Designing a nanobody against a Rho-binding antiterminator

The target is the Rho-binding antiterminator of Photobacterium damselae. The site spans several strands and the loops beside them, with hydrophobic side chains lying next to acidic and basic ones. All structures and binding outcomes described here come from computation, and none has been measured.

Target sequence: MKEYQPIACQRYDYIEIACMHHYQLTVELLDGTVIQGQAIDTKIENKQEFLLLDVSSKKEDSIIQVRLDHIHQLTVTTPNPQFTHVTIVEKNE

Starting nanobody sequence: QLQLVESGGGLVQAGGSMRLSCAASRNIRDYSVGWHRQAPGKQRELVAKIFKSWTKYADSVKGRFTISRDNTKNTVYLQMNSLKVEDTAVYYCAAWDITTRERYWGQGTQVTVSS

Predicted complex (target, then binder):
Amino acid sequence: MKEYQPIACQRYDYIEIACMHHYQLTVELLDGTVIQGQAIDTKIENKQEFLLLDVSSKKEDSIIQVRLDHIHQLTVTTPNPQFTHVTIVEKNE
Amino acid sequence: QLQLVESGGGLVQAGGSMRLSCAASRNIRDYSVGWHRQAPGKQRELVAKIFKSWTKYADSVKGRFTISRDNTKNTVYLQMNSLKVEDTAVYYCAAWDITTRERYWGQGTQVTVSS
Repeated sequence: MKEYQPIACQRYDYIEIACMHHYQLTVELLDGTVIQGQAIDTKIENKQEFLLLDVSSKKEDSIIQVRLDHIHQLTVTTPNPQFTHVTIVEKNE
Repeated sequence: QLQLVESGGGLVQAGGSMRLSCAASRNIRDYSVGWHRQAPGKQRELVAKIFKSWTKYADSVKGRFTISRDNTKNTVYLQMNSLKVEDTAVYYCAAWDITTRERYWGQGTQVTVSS
């Protein structure tokens, strides 16, 4: 369950688009956690892939790493996006 | 571990320009580096930050301030144009290690804008 599972190439394209345009996202994780932040870039570390999000407030600078295979859904809140909502990894029922 | 040293502050007339520098003791490629400021009696606020090529600014400084970095010198700059009296503050360089979630602060440099 904690072992990294590469996401499908077509799903990765949405991550790349979000980072290219620095979209503001609502990210829902497979465990139900919801994170709001601006997409910055992706990062590979120890053969795992991460989305870098700026979740900073007006007072604090905070960038977090979200492992791509933990992402259930992305919702774009930036105006006029190329996509508004996409599922990255399906939940197991 | 990471040391940050600010320079470039001082006294400047309103409408003037000033450039602050933040020299890091080692490579800052994987850090978010930014400038915060604290005016007397106010809380410290984020002014601008940079991570690789991505930048973000406080609304109060947009269009007037530009943050940039020179990775060959491990240095981050804040170019401040069209300075206002309300920009008077101590400016601090800060770095955020995105992996360890540790934050490092410089000593601060005073910027005073006179009318």

Residues are numbered sequentially along each chain, without an antibody numbering scheme. In the starting model, the binder's CDR2 and CDR3 loops cover target I40, L52 and I63, while its lysines pair with target D54 and D61. Each mutant is compared with the parent sequence, meaning the best design up to that point.

What does W96H do in the binder's CDR3? Predicted binding is reduced. The tryptophan rests against target S62 and I63 and hydrogen-bonds to the I63 backbone. Histidine is smaller and more polar, so it may cover this surface poorly, though the mutant cannot be placed reliably on the target.

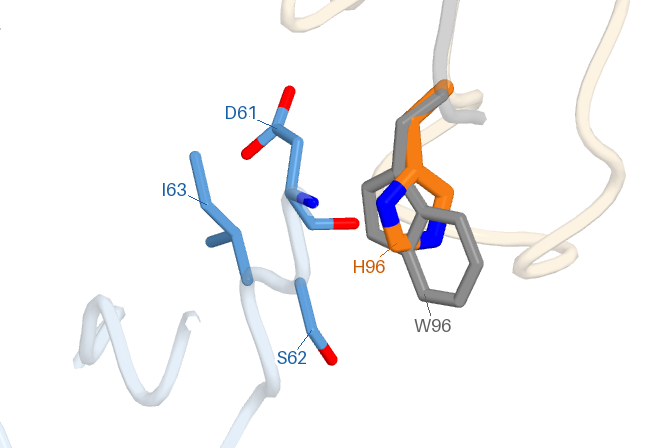
W96H is overlaid on the earlier pose near target D61, S62 and I63, with the old side chain gray, the new one orange and target residues blue. These views use one predicted model apiece and draw its polar contacts as dashes; the discussion ignores those that don't recur across predictions.

How does F51T, in CDR2, fare? It ranks far lower. Binder F51 lies across the hydrophobic patch of target I40, L52 and I63. No dependable binding geometry emerges for the mutant, but threonine is probably too short and polar to span that patch.

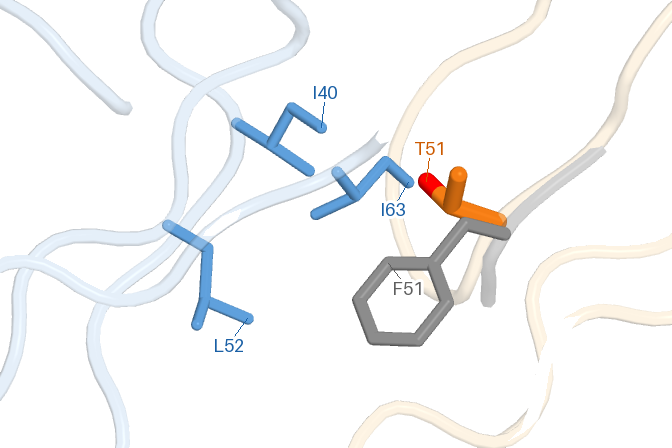
F51T is overlaid on the earlier pose beside target I40, L52 and I63.

And F51W at the same position? Predicted binding is essentially unchanged, and the parent sequence stays. Tryptophan still meets target I40 and L52 but loses I63. Binder S32 also lets go of target D61 and I63, while binder I98 picks up target Q65. Either aromatic ring seems to cover enough of the patch.

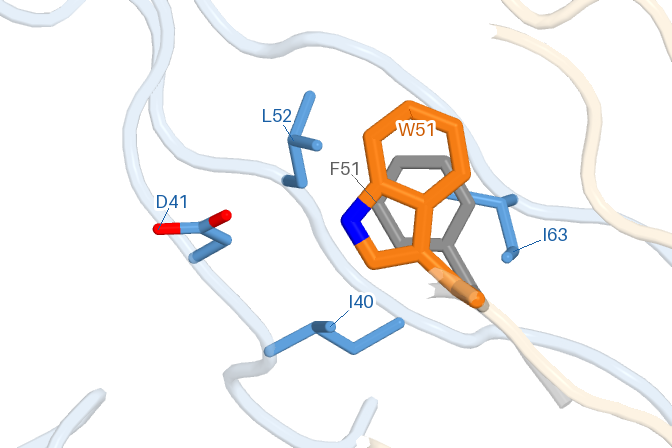
F51W is shown with target I40, D41, L52 and I63.

What comes of S53T, also in CDR2? Computed binding goes up, and this mutant becomes the parent sequence. Neither serine nor threonine holds a lasting contact with the target. Elsewhere, binder H36 gains a hydrogen bond to the target K59 backbone, binder K56 gains one to target Q38, and binder L46 settles against target D61. The branched threonine may steady the loop, but any such effect is indirect.

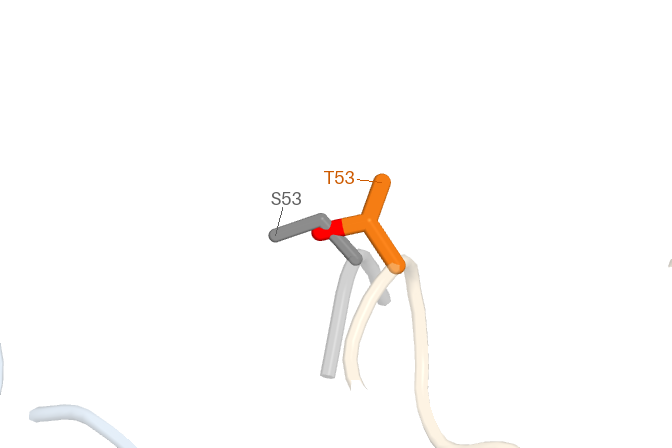
S53T is shown with no target residue near enough to draw.

What happens with I98W in CDR3? The predicted loss is large. Binder I98 nestles against target L52 and I63, an aliphatic side chain among others of its kind. The mutant's placement is too uncertain to read contacts from, though a broad, rigid ring may fit badly here.

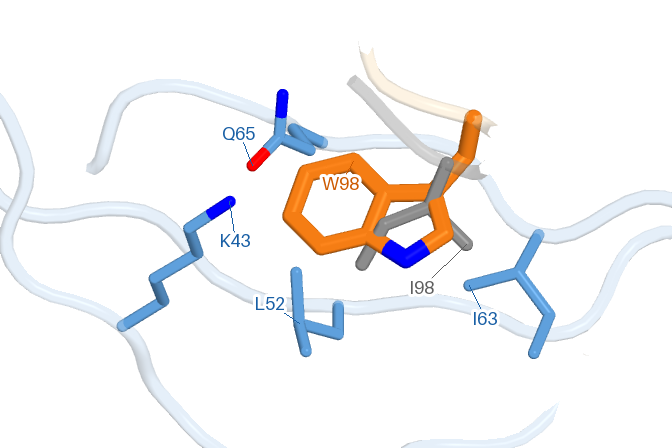
I98W is overlaid on the earlier pose near target K43, L52, I63 and Q65.

How does S32F change things in CDR1? Predicted binding is much weaker. The serine's hydrogen bond to target D61 gives way to nonpolar contact with target I40 and I63. Binder H36 and K49 form new hydrogen bonds along the target's S56 to E60 stretch, but binder L46 loses its backbone bond with target K58 and its contact with target D61. The ring appears to shift how this target loop sits against the nanobody.

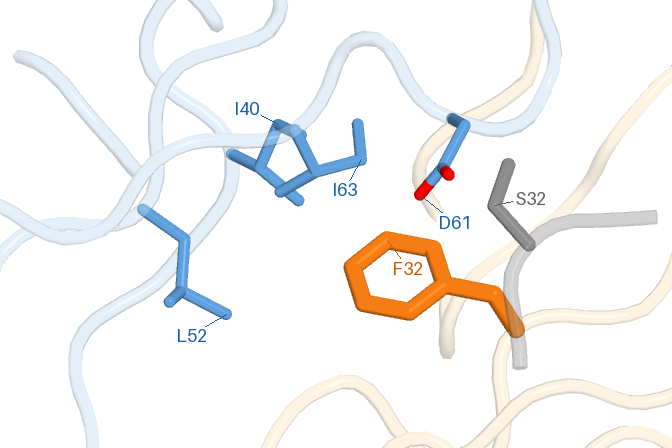
S32F is shown with target I40, L52, D61 and I63.

What about the neighboring substitution V33L? It ranks lower. Valine only grazes target D61, and leucine makes no persistent contact. Binder K52 gains a salt bridge to target D41, but binder R103 loses one to target E60, and the hydrogen bonds that arrived with S53T disappear. The longer side chain may act by nudging its neighbors within the binder.

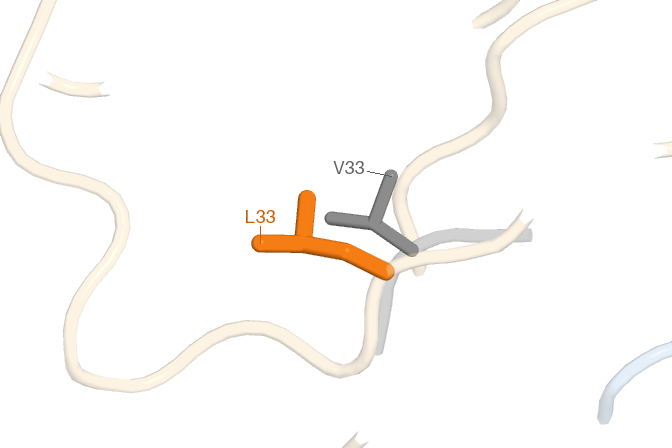
V33L is shown with no target residue within drawing range.

Where does I98Y rank? Far below the parent sequence. Tyrosine keeps the contacts with target L52 and I63 and reaches target K43 too. However, binder H36, L46 and K56 lose their respective contacts with target K59, D61 and Q38. Together with I98W, this suggests that making room for an aromatic ring here disturbs the wider interface.

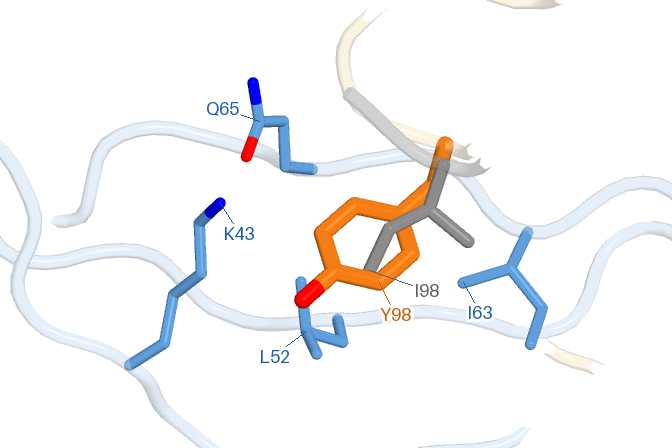
I98Y is shown with target K43, L52, I63 and Q65.

What is the effect of W54F in CDR2? Predicted binding is improved, and the substitution is carried forward. In the parent sequence, tryptophan touches target H22, I40 and D54, and phenylalanine keeps these while adding target Q38. Binder K49 now also leans on target D54, and binder I98 gains a backbone hydrogen bond to target Q65, although binder H36 loses its bond to target K59. The smaller ring may let the surfaces seat more closely.

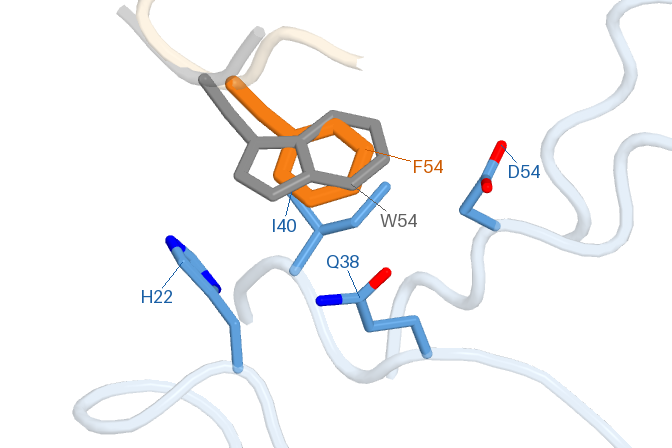
W54F is shown with target H22, Q38, I40 and D54.

What follows when W96E puts a charge in CDR3? Computed binding goes down sharply. Glutamate merely brushes target D61, S62 and I63, without the tryptophan's packing or backbone hydrogen bond. Binder R101 and R103 find new polar partners, but binder S32 loses hold of target D61 and I63. A carboxylate is probably a poor match for a spot between an isoleucine and an aspartate.

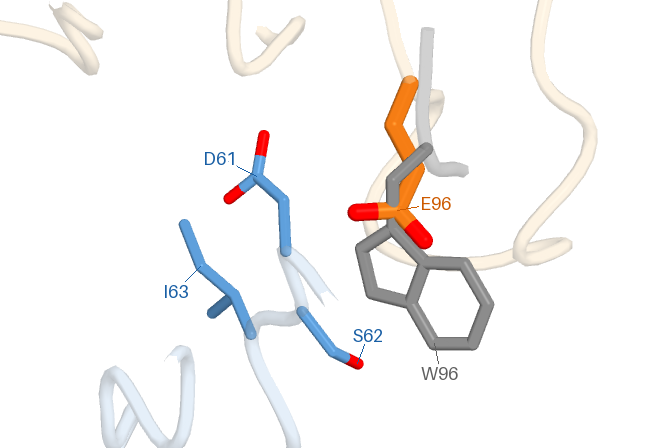
W96E is shown with target D61, S62 and I63.

And W96Y? This is a predicted gain, and it joins the parent sequence. Tyrosine lies against target S62 and I63 as tryptophan does. The hydrogen bond to the I63 backbone goes, as does the contact between binder S32 and target I63. The contacts alone do not explain the gain, though tyrosine's ring may suit the space better.

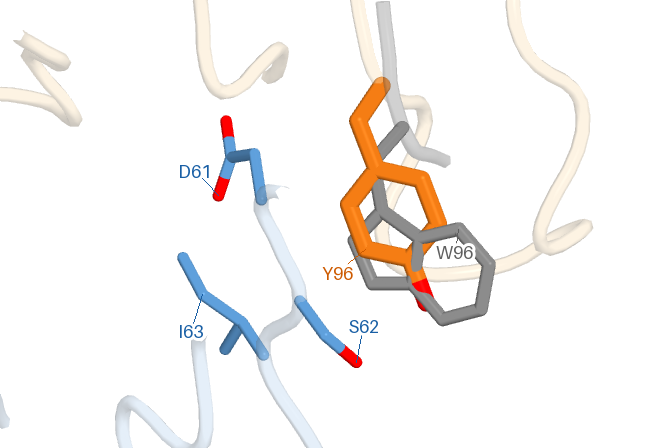
W96Y is shown with target D61, S62 and I63.

What if F54W restores the original CDR2 tryptophan? Predicted binding is weaker. The larger ring retains target H22, I40 and D54 but loses Q38, and binder K49 no longer lies snugly against target D54. This mirrors W54F, so the preference for phenylalanine holds with either tryptophan or tyrosine at binder position 96.

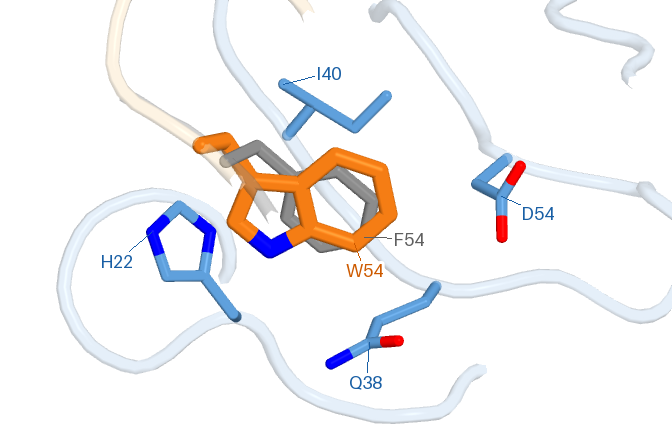
F54W is shown with target H22, Q38, I40 and D54.

How does S32Y compare with the parent sequence? It ranks much lower. Tyrosine trades the serine's hydrogen bond to target D61 for one to target D54, and presses against target D54 and I63. Meanwhile, binder framework residues Q43 and L46 lose their contacts with target K58, K59 and D61. As with phenylalanine, new local contacts seem to come at the expense of the grip on the target loop.

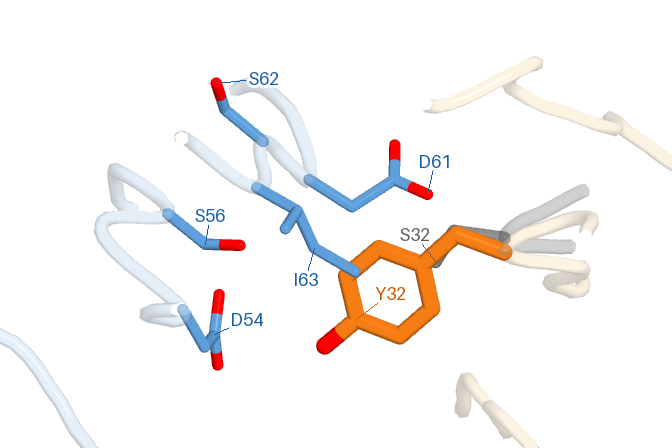
S32Y is shown with target D54, S56, D61, S62 and I63.

What does the aliphatic substitution S32I do? Computed binding goes down. Isoleucine touches target I63 but has no hydroxyl to offer target D61. The binder's CDR2 gains contacts with target D41 and H22, while its framework loses hydrogen bonds to target K58 and K59. Every replacement tried for serine both adds bulk and loses the D61 bond, so either change could be responsible.

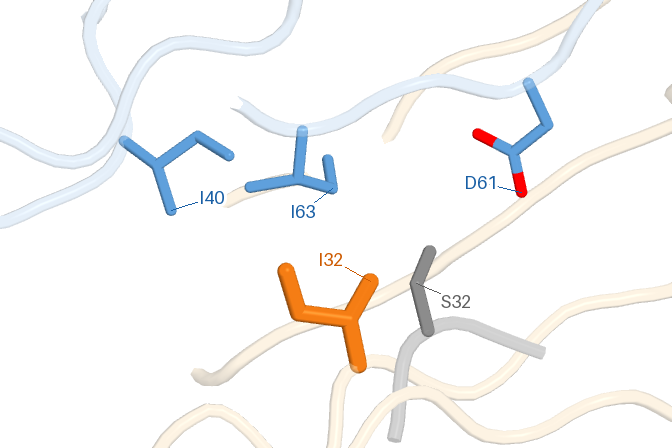
S32I is shown with target I40, D61 and I63.

What happens when K56D reverses a charge in CDR2? Predicted binding is reduced. Binder K56 forms a salt bridge with target D54, whereas aspartate puts a negative charge next to that same carboxylate. Exchanging attraction for repulsion is the likely cause.

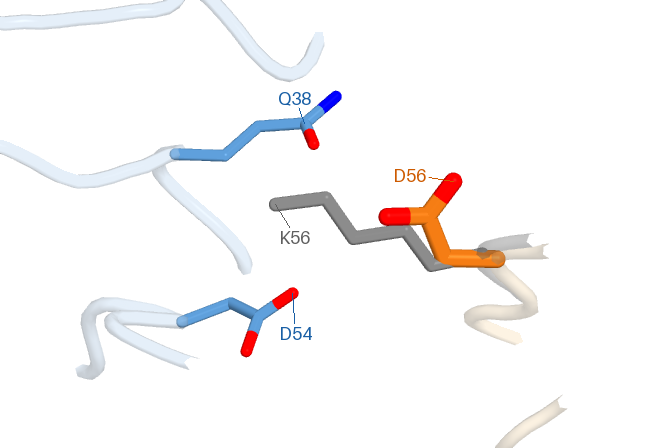
K56D is shown with target Q38 and D54.

How does R103H fare in CDR3? It ranks about level with the parent sequence, which is kept. Histidine stays against target E60 but gives up the arginine's salt bridge to it and hydrogen bond to the target D61 backbone. Binder K49 also loses some contact with target D54. A new hydrogen bond from binder Y96 to the target I63 backbone may compensate.

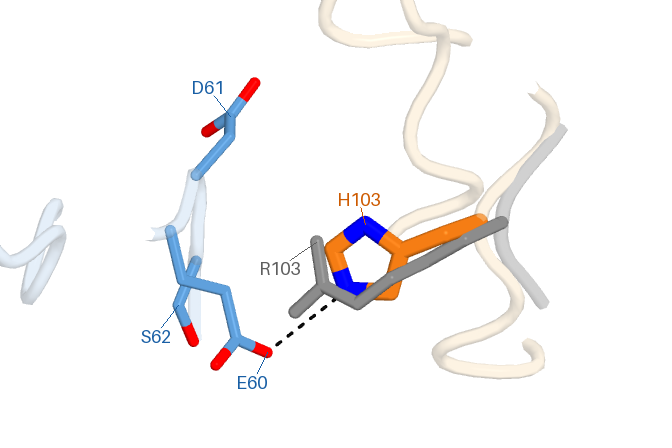
R103H is shown with target E60, D61 and S62.

What comes of Y96H? Predicted binding is far weaker. Tyrosine covers target S62 and I63, while the histidine mutant has no trustworthy placement, just as with W96H. The small, polar ring probably supplies too little hydrophobic surface.

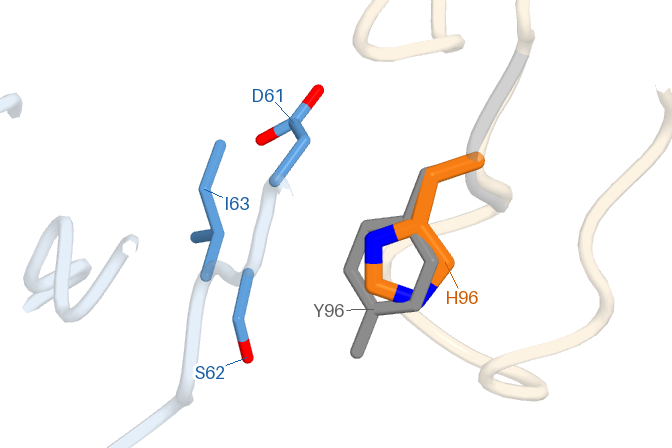
Y96H is overlaid on the earlier pose beside target D61, S62 and I63.

The best design overall carries S53T, W54F and W96Y. It ranks far higher than the starting nanobody, and its interface is predicted with confidence.

Final sequence: QLQLVESGGGLVQAGGSMRLSCAASRNIRDYSVGWHRQAPGKQRELVAKIFKTFTKYADSVKGRFTISRDNTKNTVYLQMNSLKVEDTAVYYCAAYDITTRERYWGQGTQVTVSS

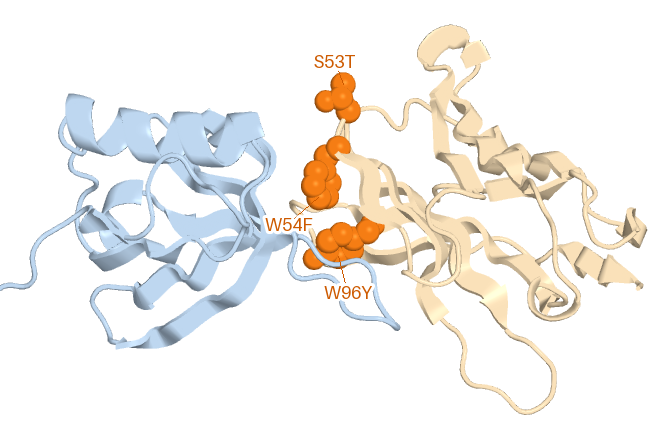
The whole final complex is shown with the target pale blue, the binder pale orange and the side chains that differ from the start as orange spheres.

What, then, does this target want from a binder? The predictions favor well-fitted hydrophobic side chains over target I40, L52 and I63 and their neighbors. Binder position 51 takes phenylalanine or tryptophan, position 54 prefers phenylalanine to tryptophan, position 96 does best with tyrosine, and position 98 favors isoleucine over large rings. Threonine is preferred to serine at binder position 53, apparently for indirect reasons.

Around that core, the predictions favor polar partners for the target's charged edge. Binder K49 and K56 pair with target D54, and binder K49 and the small S32 engage target D61. Binder Q43 and L46 hold the target loop at K59 and K58, although they and K49 are not tested by substitution. Binder position 103 accepts arginine or histidine. The binder changes to avoid are bulk at 32, leucine at 33, threonine at 51, a negative charge at 56, histidine or glutamate at 96, and large aromatics at 98. An added local contact tends not to improve predicted binding when the framework's hold on the target loop is lost along with it.